# Designing a nanobody against a plant glutaredoxin

The target is a glutaredoxin domain-containing protein from Mesangiospermae.

Target sequence: MDRVMKMASERAVVIFTLSSCCMCHTVTRLFCDLGVNALVHELDQDPRGKEMERALLKLLGRGPPVPAVFIGGKLVGGTNKIMSLHLGGELIPMLKNAGALWL

Starting nanobody, numbered sequentially along the chain: QWQLVESGGGLVQAGGSLRLSCTASGFTVRDRHNGWYRQTAGNEREWVAFIDTRGGPAYADSVKGRFTISRDNAKNTVYLQMNSLKPEDTAVYYCAAWSIRYERSSWGQGTPVTVSS

Computed backbone of the complex, before any changes:
């Protein structure tokens, strides 16, 4: 838990991923296409990745533990939440408020 | 000006199929994020389907295996094929495209779909 929250605060957008996760690639590319320099943590490349995966599962409550997206150090959600915000036109304002995009 | 126009909605019986179309004007759907979401009265918008710049699709769990998103760059149109429709699929369906140049999503006015039992 503490490692997840510490890493989530390192940049305006932080994405926890697994290399085997198809939707992680999709979400990561979405932020790249928006011009956001997100910090991407691949859990399977971290010696404590299994602990962090379990922590993310608890934080998200339901569904897969990745992708898990933090904006401004706060958990926003996984794939479904990010896609809903983006397609609904709410993601860009959120990114601007967090300083991840220029105003 | 940039517009998205949805069509293909209507009334259908449970178990039936509909194909929704989303035609863009003023911009191309190629090399963009495109998708569909739906909304029922009094509820938040629900993401339904997404297609990335390279044609990779993604779906919400509630529609996976029943709905298919596709893009026809020649017709500048994004489709949502909806099969095995259920009454809970009843909603207004909106398509969206994200515009890199203006850093905003464009979306249409929606097409209503009603699935009767």
């Amino acid at each position: 838990m503490d490692r997840v929250m510490k890493m989530a605060s390192e940049r305006a957008v932080v994405i926890f991923t697994l290399s085997s996760c198809c939707m992680c690639h999709t979400v990561t590319r979405l932020f790249c296409d928006l011009g956001v320099n997100a910090l991407v943590h691949e859990l399977d490349q971290d010696p404590r990745g299994k602990e962090m995966e379990r922590a993310l599962l608890k934080l998200l409550g339901r569904g897969p533990p990745v992708p898990a997206v933090f904006i401004g150090g706060k958990l926003v959600g996984g794939t479904n939440k990010i896609m809903s915000l983006h397609l609904g036109g709410e993601l860009i304002p959120m990114l601007k408020n967090a300083g991840a995009l220029w105003l | 000006q940039w517009q998205l126009v949805e069509s293909g909605g209507g009334l259908v019986q449970a178990g039936g199929s509909l194909r929704l179309s989303c035609t863009a004007s003023g911009f191309t759907v190629r090399d963009r994020h495109n998708g569909w979401y739906r909304q029922t009265a009094g509820n938040e918008r629900e993401w339904v389907a997404f297609i990335d710049t390279r044609g990779g699709p993604a779906y919400a769990d509630s529609v996976k295996g029943r709905f298919t998103i596709s893009r026809d760059n020649a017709k500048n149109t994004v489709y949502l094929q909806m099969n095995s429709l259920k009454p809970e699929d009843t909603a207004v369906y909106y398509c969206a495209a994200w515009s890199i140049r203006y850093e905003r999503s464009s979306w249409g006015q929606g097409t209503p779909v009603t699935v009767s039992s």

Every structure and binding change described here is a computed prediction, not a laboratory observation.

## W98F

What happens if the binder's CDR3 tryptophan shrinks to phenylalanine?

Prediction: W98F is expected to help. W98 rests against target L34, H86 and I92, whereas F98 meets H86 and L87. Binder R45 and W47 each lose a hydrogen bond, so the contacts alone do not explain the gain. The change is kept.

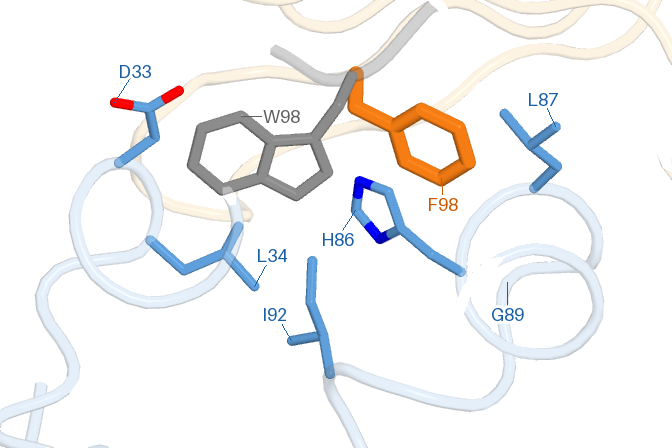
W98F near target L34, H86, L87 and I92, with the old side chain gray, the new one orange and target residues blue. Dashes in these pictures mark polar contacts in a single prediction; the text follows the consensus of the predictions, so the two can differ.

## F98Y

What does a hydroxyl on that ring do?

Prediction: F98Y comes out ahead in the prediction. The ring stays on target H86 and trades L87 for G89. Binder F50 picks up L87, while binder H33 loses its hydrogen bond to target D33. The rearranged packing may outweigh that loss. This becomes the best design so far.

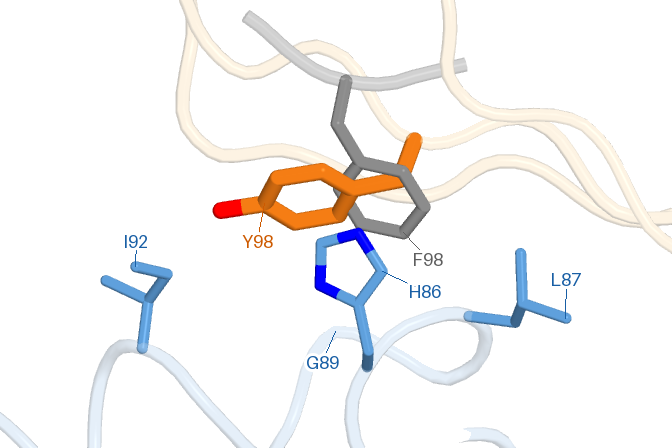
F98Y beside target H86, L87, G89 and I92.

## H33Y

How does tyrosine compare with histidine in CDR1?

Prediction: H33Y is a far poorer predicted binder. H33 lies against target H86 and hydrogen-bonds to it, a geometry the longer tyrosine probably cannot reproduce. The candidate cannot be placed reliably on the target, and H33 stays.

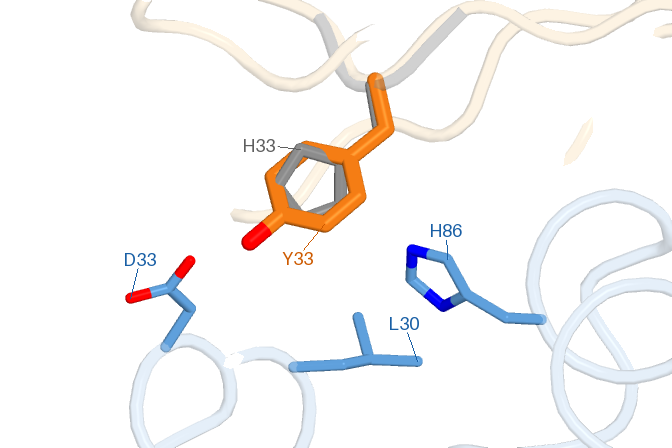
H33Y laid onto the earlier design's pose, with target L30, D33 and H86.

## F50W

What follows from a larger aromatic ring in CDR2?

Prediction: F50W is expected to reduce affinity sharply. F50 contacts target M83 and L87, while W50 reaches T26, L30 and M83 but leaves L87. The smaller ring may fit this largely nonpolar patch better, and it remains.

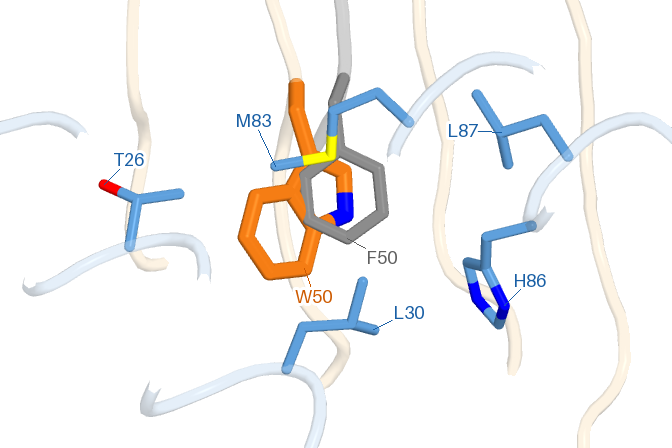
F50W among target T26, L30, M83 and L87.

## N34H, Y98G, I100V and S105T

How does one CDR1 change fare alongside three in CDR3?

Prediction: The set is computed to be strongly unfavorable. Without a ring, G98 only grazes target H86 and L87. T105 touches target G88 and G89 but lacks serine's hydrogen bonds to the L87 and G89 backbone. Binder positions 34 and 100 keep their faint contacts. The lost ring and bonds are plausible causes, though neither is isolated, and the set is dropped.

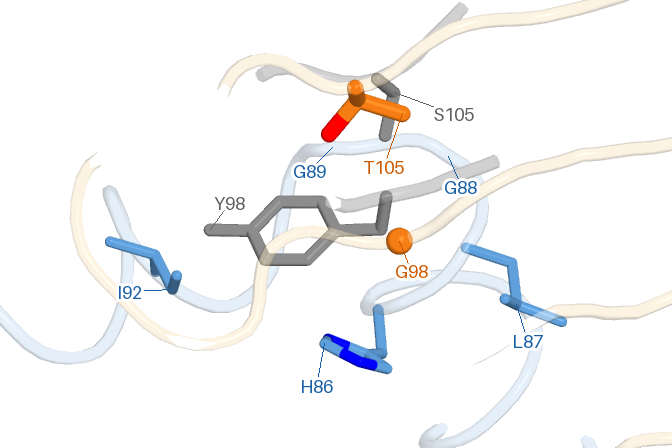
S105T and Y98G near target H86, L87, G88 and G89.

## R54A

Binder R54, in CDR2, lies near both a positive and a negative target residue. What if it becomes alanine?

Prediction: R54A is expected to hurt. Alanine removes the like-charge pairing with target R29, but also the salt bridge to target D33, and makes no lasting contact itself. The bridge seems to be worth more than the repulsion costs, and R54 stays.

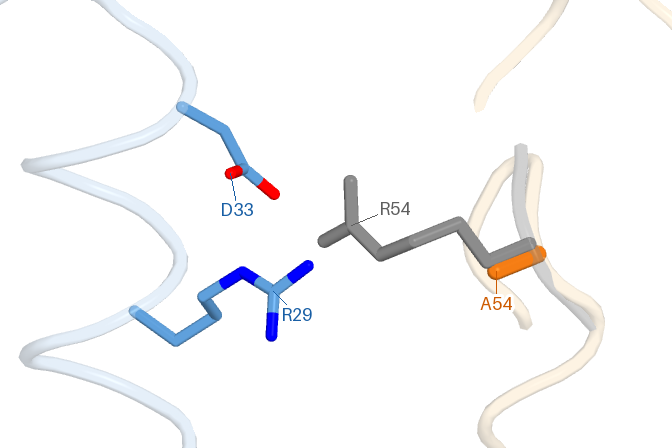
R54A with target R29 and D33.

## P57T

What comes of replacing the CDR2 proline with threonine?

Prediction: P57T leaves predicted binding about the same. P57 has no stable partner, whereas T57 makes a backbone hydrogen bond to target T26. Binder F50, R54 and I100 also gain packing, yet these contacts bring no clear advantage. The best design so far keeps proline.

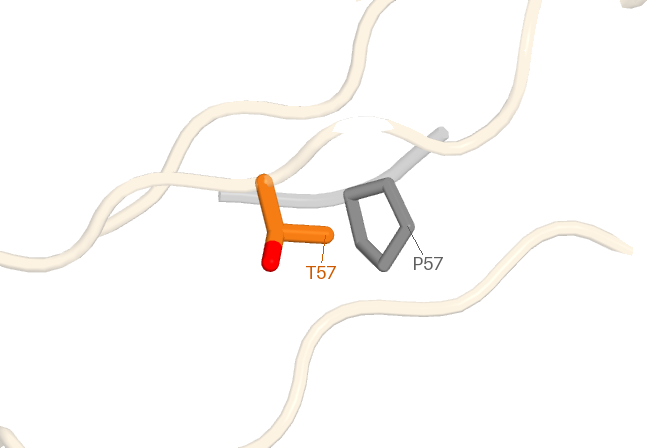
P57T, with no target residue close enough to be drawn.

## H33Y, G56V, Y98I and I100L

What about this combination, spread across all three CDRs?

Prediction: It falls far behind in the prediction, and no trustworthy bound arrangement emerges. It replaces H33 and Y98, which both contact target H86, while G56 and I100 have little or no contact to lose. H33Y is damaging alone and may be explanation enough. Nothing is carried forward.

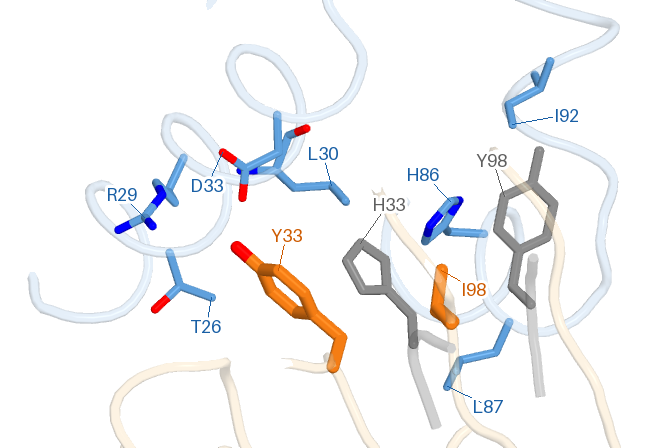
H33Y and Y98I near target L30, D33, H86 and L87.

## H33Y, R54K, A58L and I100V

What if Y33 comes with a lysine, a leucine and a valine?

Prediction: The group is expected to hurt greatly, and its position on the target is uncertain. Lysine preserves the charge that R54 offers target D33, but the histidine bonded to target H86 is gone. Individual effects cannot be separated, and the group is set aside.

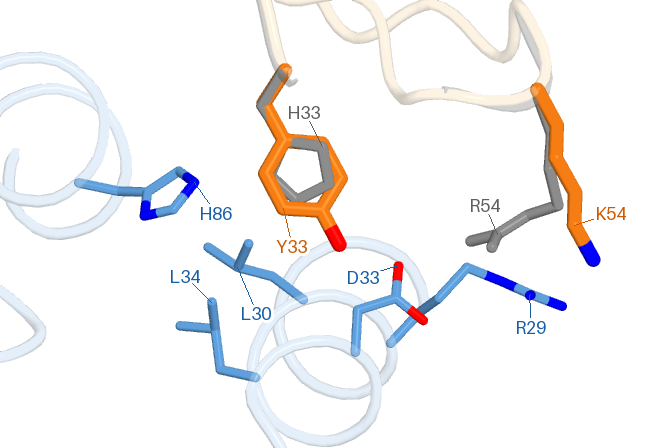
H33Y and R54K laid onto the earlier design's pose, with target R29, D33 and H86.

## I100T

How does a small polar residue do in place of the CDR3 isoleucine?

Prediction: I100T is computed to be highly unfavorable. I100 brushes target D33 and L34, and T100 brushes only L34. Binder F50 loses target L87, while binder W47 gains target M23. A nonpolar side chain may help seat the loop, but such light contacts do not account for so large an effect. I100 stays.

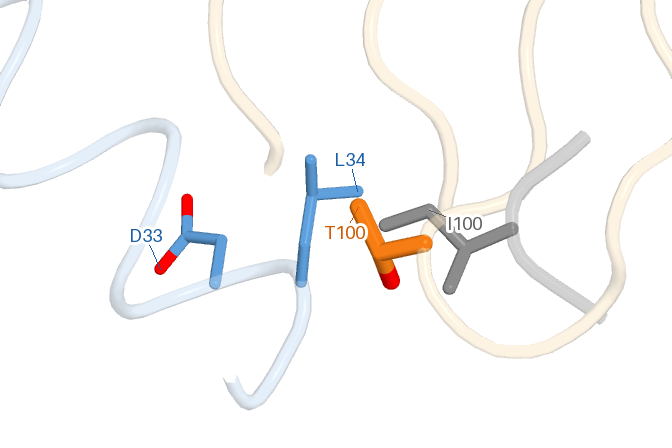
I100T beside target D33 and L34.

## H33Y, N34H, R54G and A58L

What do two changes each in CDR1 and CDR2 produce?

Prediction: This is a much poorer predicted binder, with no dependable placement. Binder N34 and A58 only skim the target beforehand, so the likelier costs are H33's bond to target H86 and R54's bridge to target D33. The best design so far is unchanged.

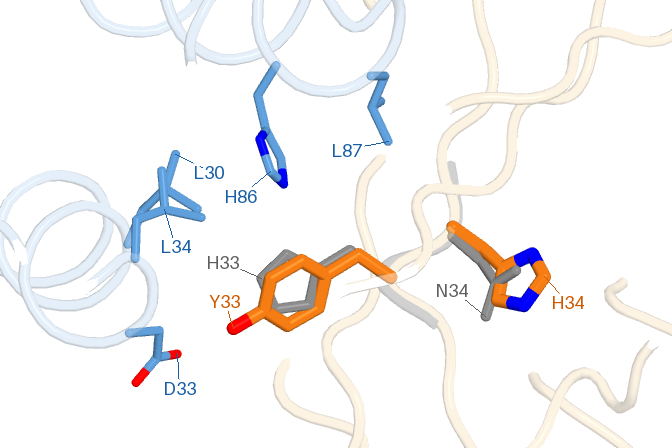
H33Y and N34H laid onto the earlier design's pose, with target D33, H86 and L87.

## G35K

What if a CDR1 glycine becomes lysine?

Prediction: G35K is expected to reduce affinity severely. G35 sits just within reach of target L87, and the candidate has no reliable modelled complex. A long, charged side chain probably finds neither room nor a partner beside that leucine. Glycine remains.

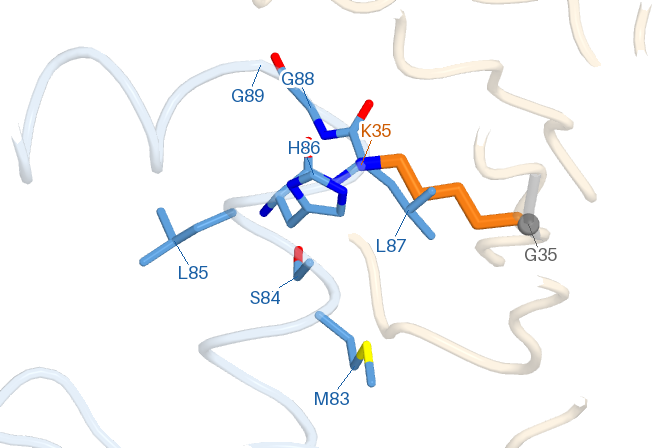
G35K laid onto the earlier design's pose, with target M83 through G89.

## T53L, P57T, Y59W and Y98F

How do three CDR2 changes combine with a return to F98?

Prediction: Together they are expected to enhance affinity. Y59 hardly reaches target M23, but W59 lies against both C22 and M23. T57 makes its backbone bond to target T26, and F98 covers target H86, L87, G89 and I92. Binder H33 regains its bond to target D33, while position 53 still has no steady contact.

Broader nonpolar packing may explain the gain, but no single change earns the credit: on their own, P57T is neutral and F98 trails Y98. All four enter the best design so far.

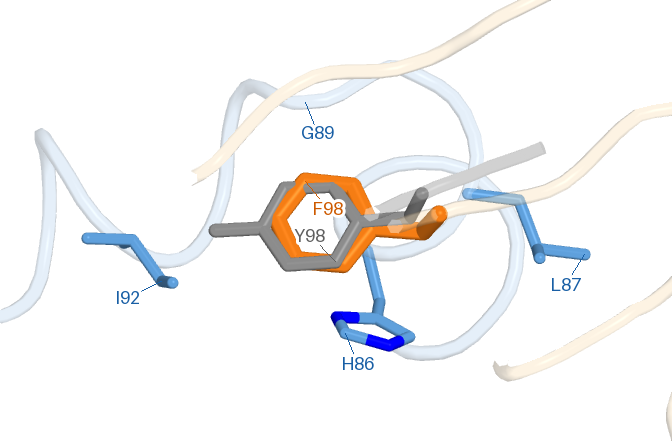
Y98F among target H86, L87, G89 and I92.

## D52W

Binder D52, in CDR2, is close to the similarly charged target D33. What does tryptophan do there?

Prediction: D52W comes out behind in the prediction. W52 settles against target R29, L30 and D33, and binder R45 gains a salt bridge to target E90. However, binder H33 and Y37 lose their hydrogen bonds to target D33 and the S84 backbone, respectively. The bulky ring may shift the binder at their expense, and D52 stays.

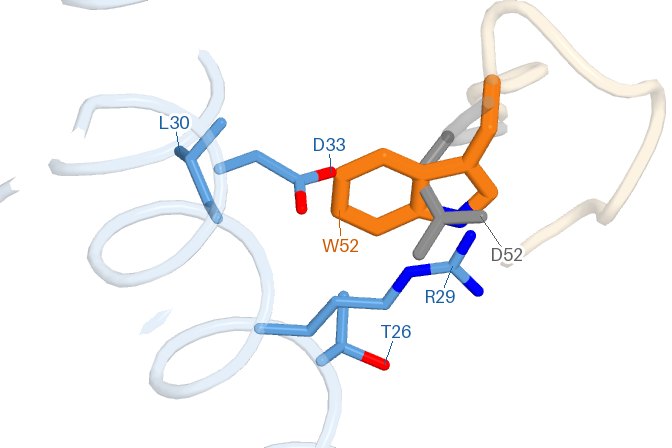
D52W near target T26, R29, L30 and D33.

## R54H

How does histidine compare with arginine at binder position 54?

Prediction: R54H is computed to be roughly neutral. H54 still touches target R29, without the like-charge pairing, and a hydrogen bond replaces the salt bridge to target D33. Taken with R54A, this suggests that a polar link to D33 matters more than a full charge. R54 is retained.

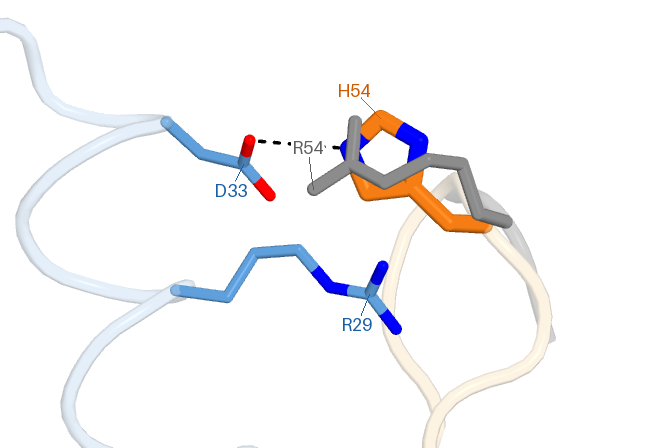
R54H with target R29 and D33.

## H33Y, A58L, F98Y and I100V

With T57 and W59 in place, how do these four changes fare?

Prediction: The candidate lands far behind in the prediction. Y33 touches target L30 and H86 but makes neither of histidine's hydrogen bonds. L58 extends to target T79 and M83, V100 leaves target D33 and L34 for I92, and Y98 keeps F98's partners. Binder T57 loses its bond to target T26, and W59 loses target C22. The added packing apparently cannot repay these losses, and none of the changes is kept.

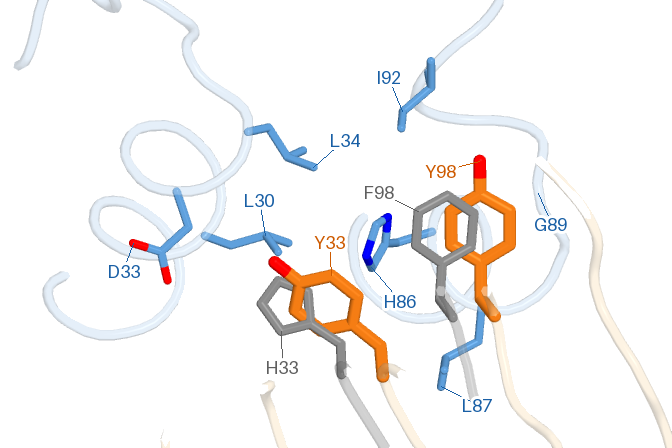
F98Y and H33Y near target L30, D33, H86 and I92.

## H33Y, A58L, F98Y and I100T

And if the same set has threonine at position 100?

Prediction: It too is expected to hurt badly. Y33 merely rests on target H86, L58 keeps only target T26, and T100 grazes target I92. Y98 holds the same partners and binder S105 gains a bond to the target G88 backbone, but the hydrogen bonds from binder positions 33 and 57 vanish again. That shared loss may underlie both results, and this set is also dropped.

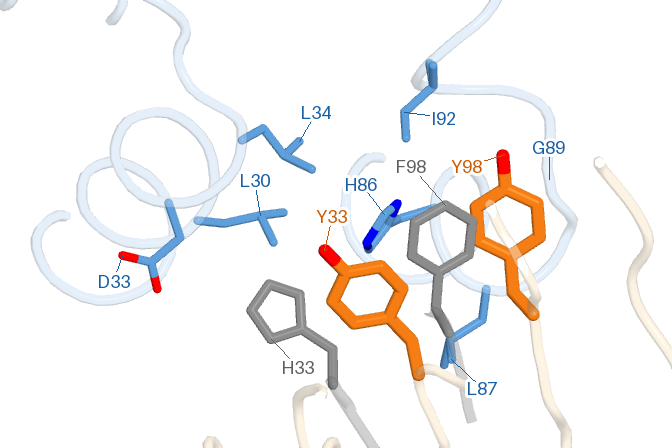
F98Y and H33Y with target D33, H86, L87 and G89.

## What the predictions favor

The best design overall carries T53L, P57T, Y59W and W98F, and is a far better predicted binder than the start.

Final sequence: QWQLVESGGGLVQAGGSLRLSCTASGFTVRDRHNGWYRQTAGNEREWVAFIDLRGGTAWADSVKGRFTISRDNAKNTVYLQMNSLKPEDTAVYYCAAFSIRYERSSWGQGTPVTVSS

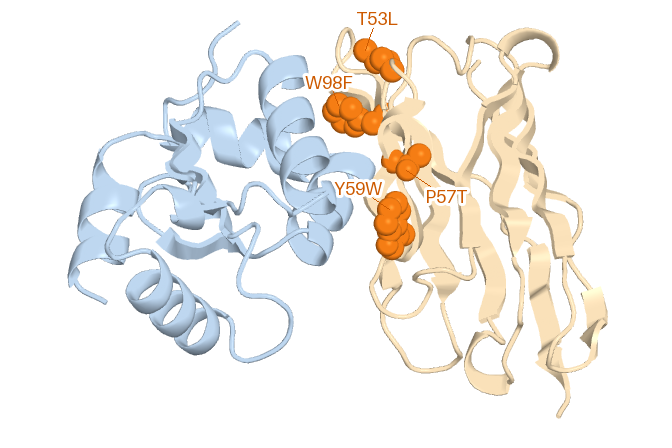
The whole final complex, with the target pale blue, the binder pale orange and side chains that differ from the start as orange spheres.

Against this target, the predictions favor aromatic packing supported by well-placed polar links. The binder does best with a single aromatic ring at 98 against target H86, phenylalanine at 50 against target M83 and L87, and isoleucine at 100 near target L34. W59 on target C22 and M23 and T57 at target T26 are favored as part of a group. Framework Y37 and W47 cover the target helix from T79 to L87, though neither is varied.

For the polar links, the predictions prefer histidine at binder position 33, bonding to target D33 and H86, and arginine or histidine at 54 to engage D33. The final model also has binder S105 bonded to the target backbone and binder E103 paired with target K96, with neither tested alone.

The predictions argue against extra bulk at binder positions 33, 35, 50 and 52, alanine at 54 and threonine at 100. New contacts do not ensure better predicted binding here, especially when existing hydrogen bonds are lost in exchange.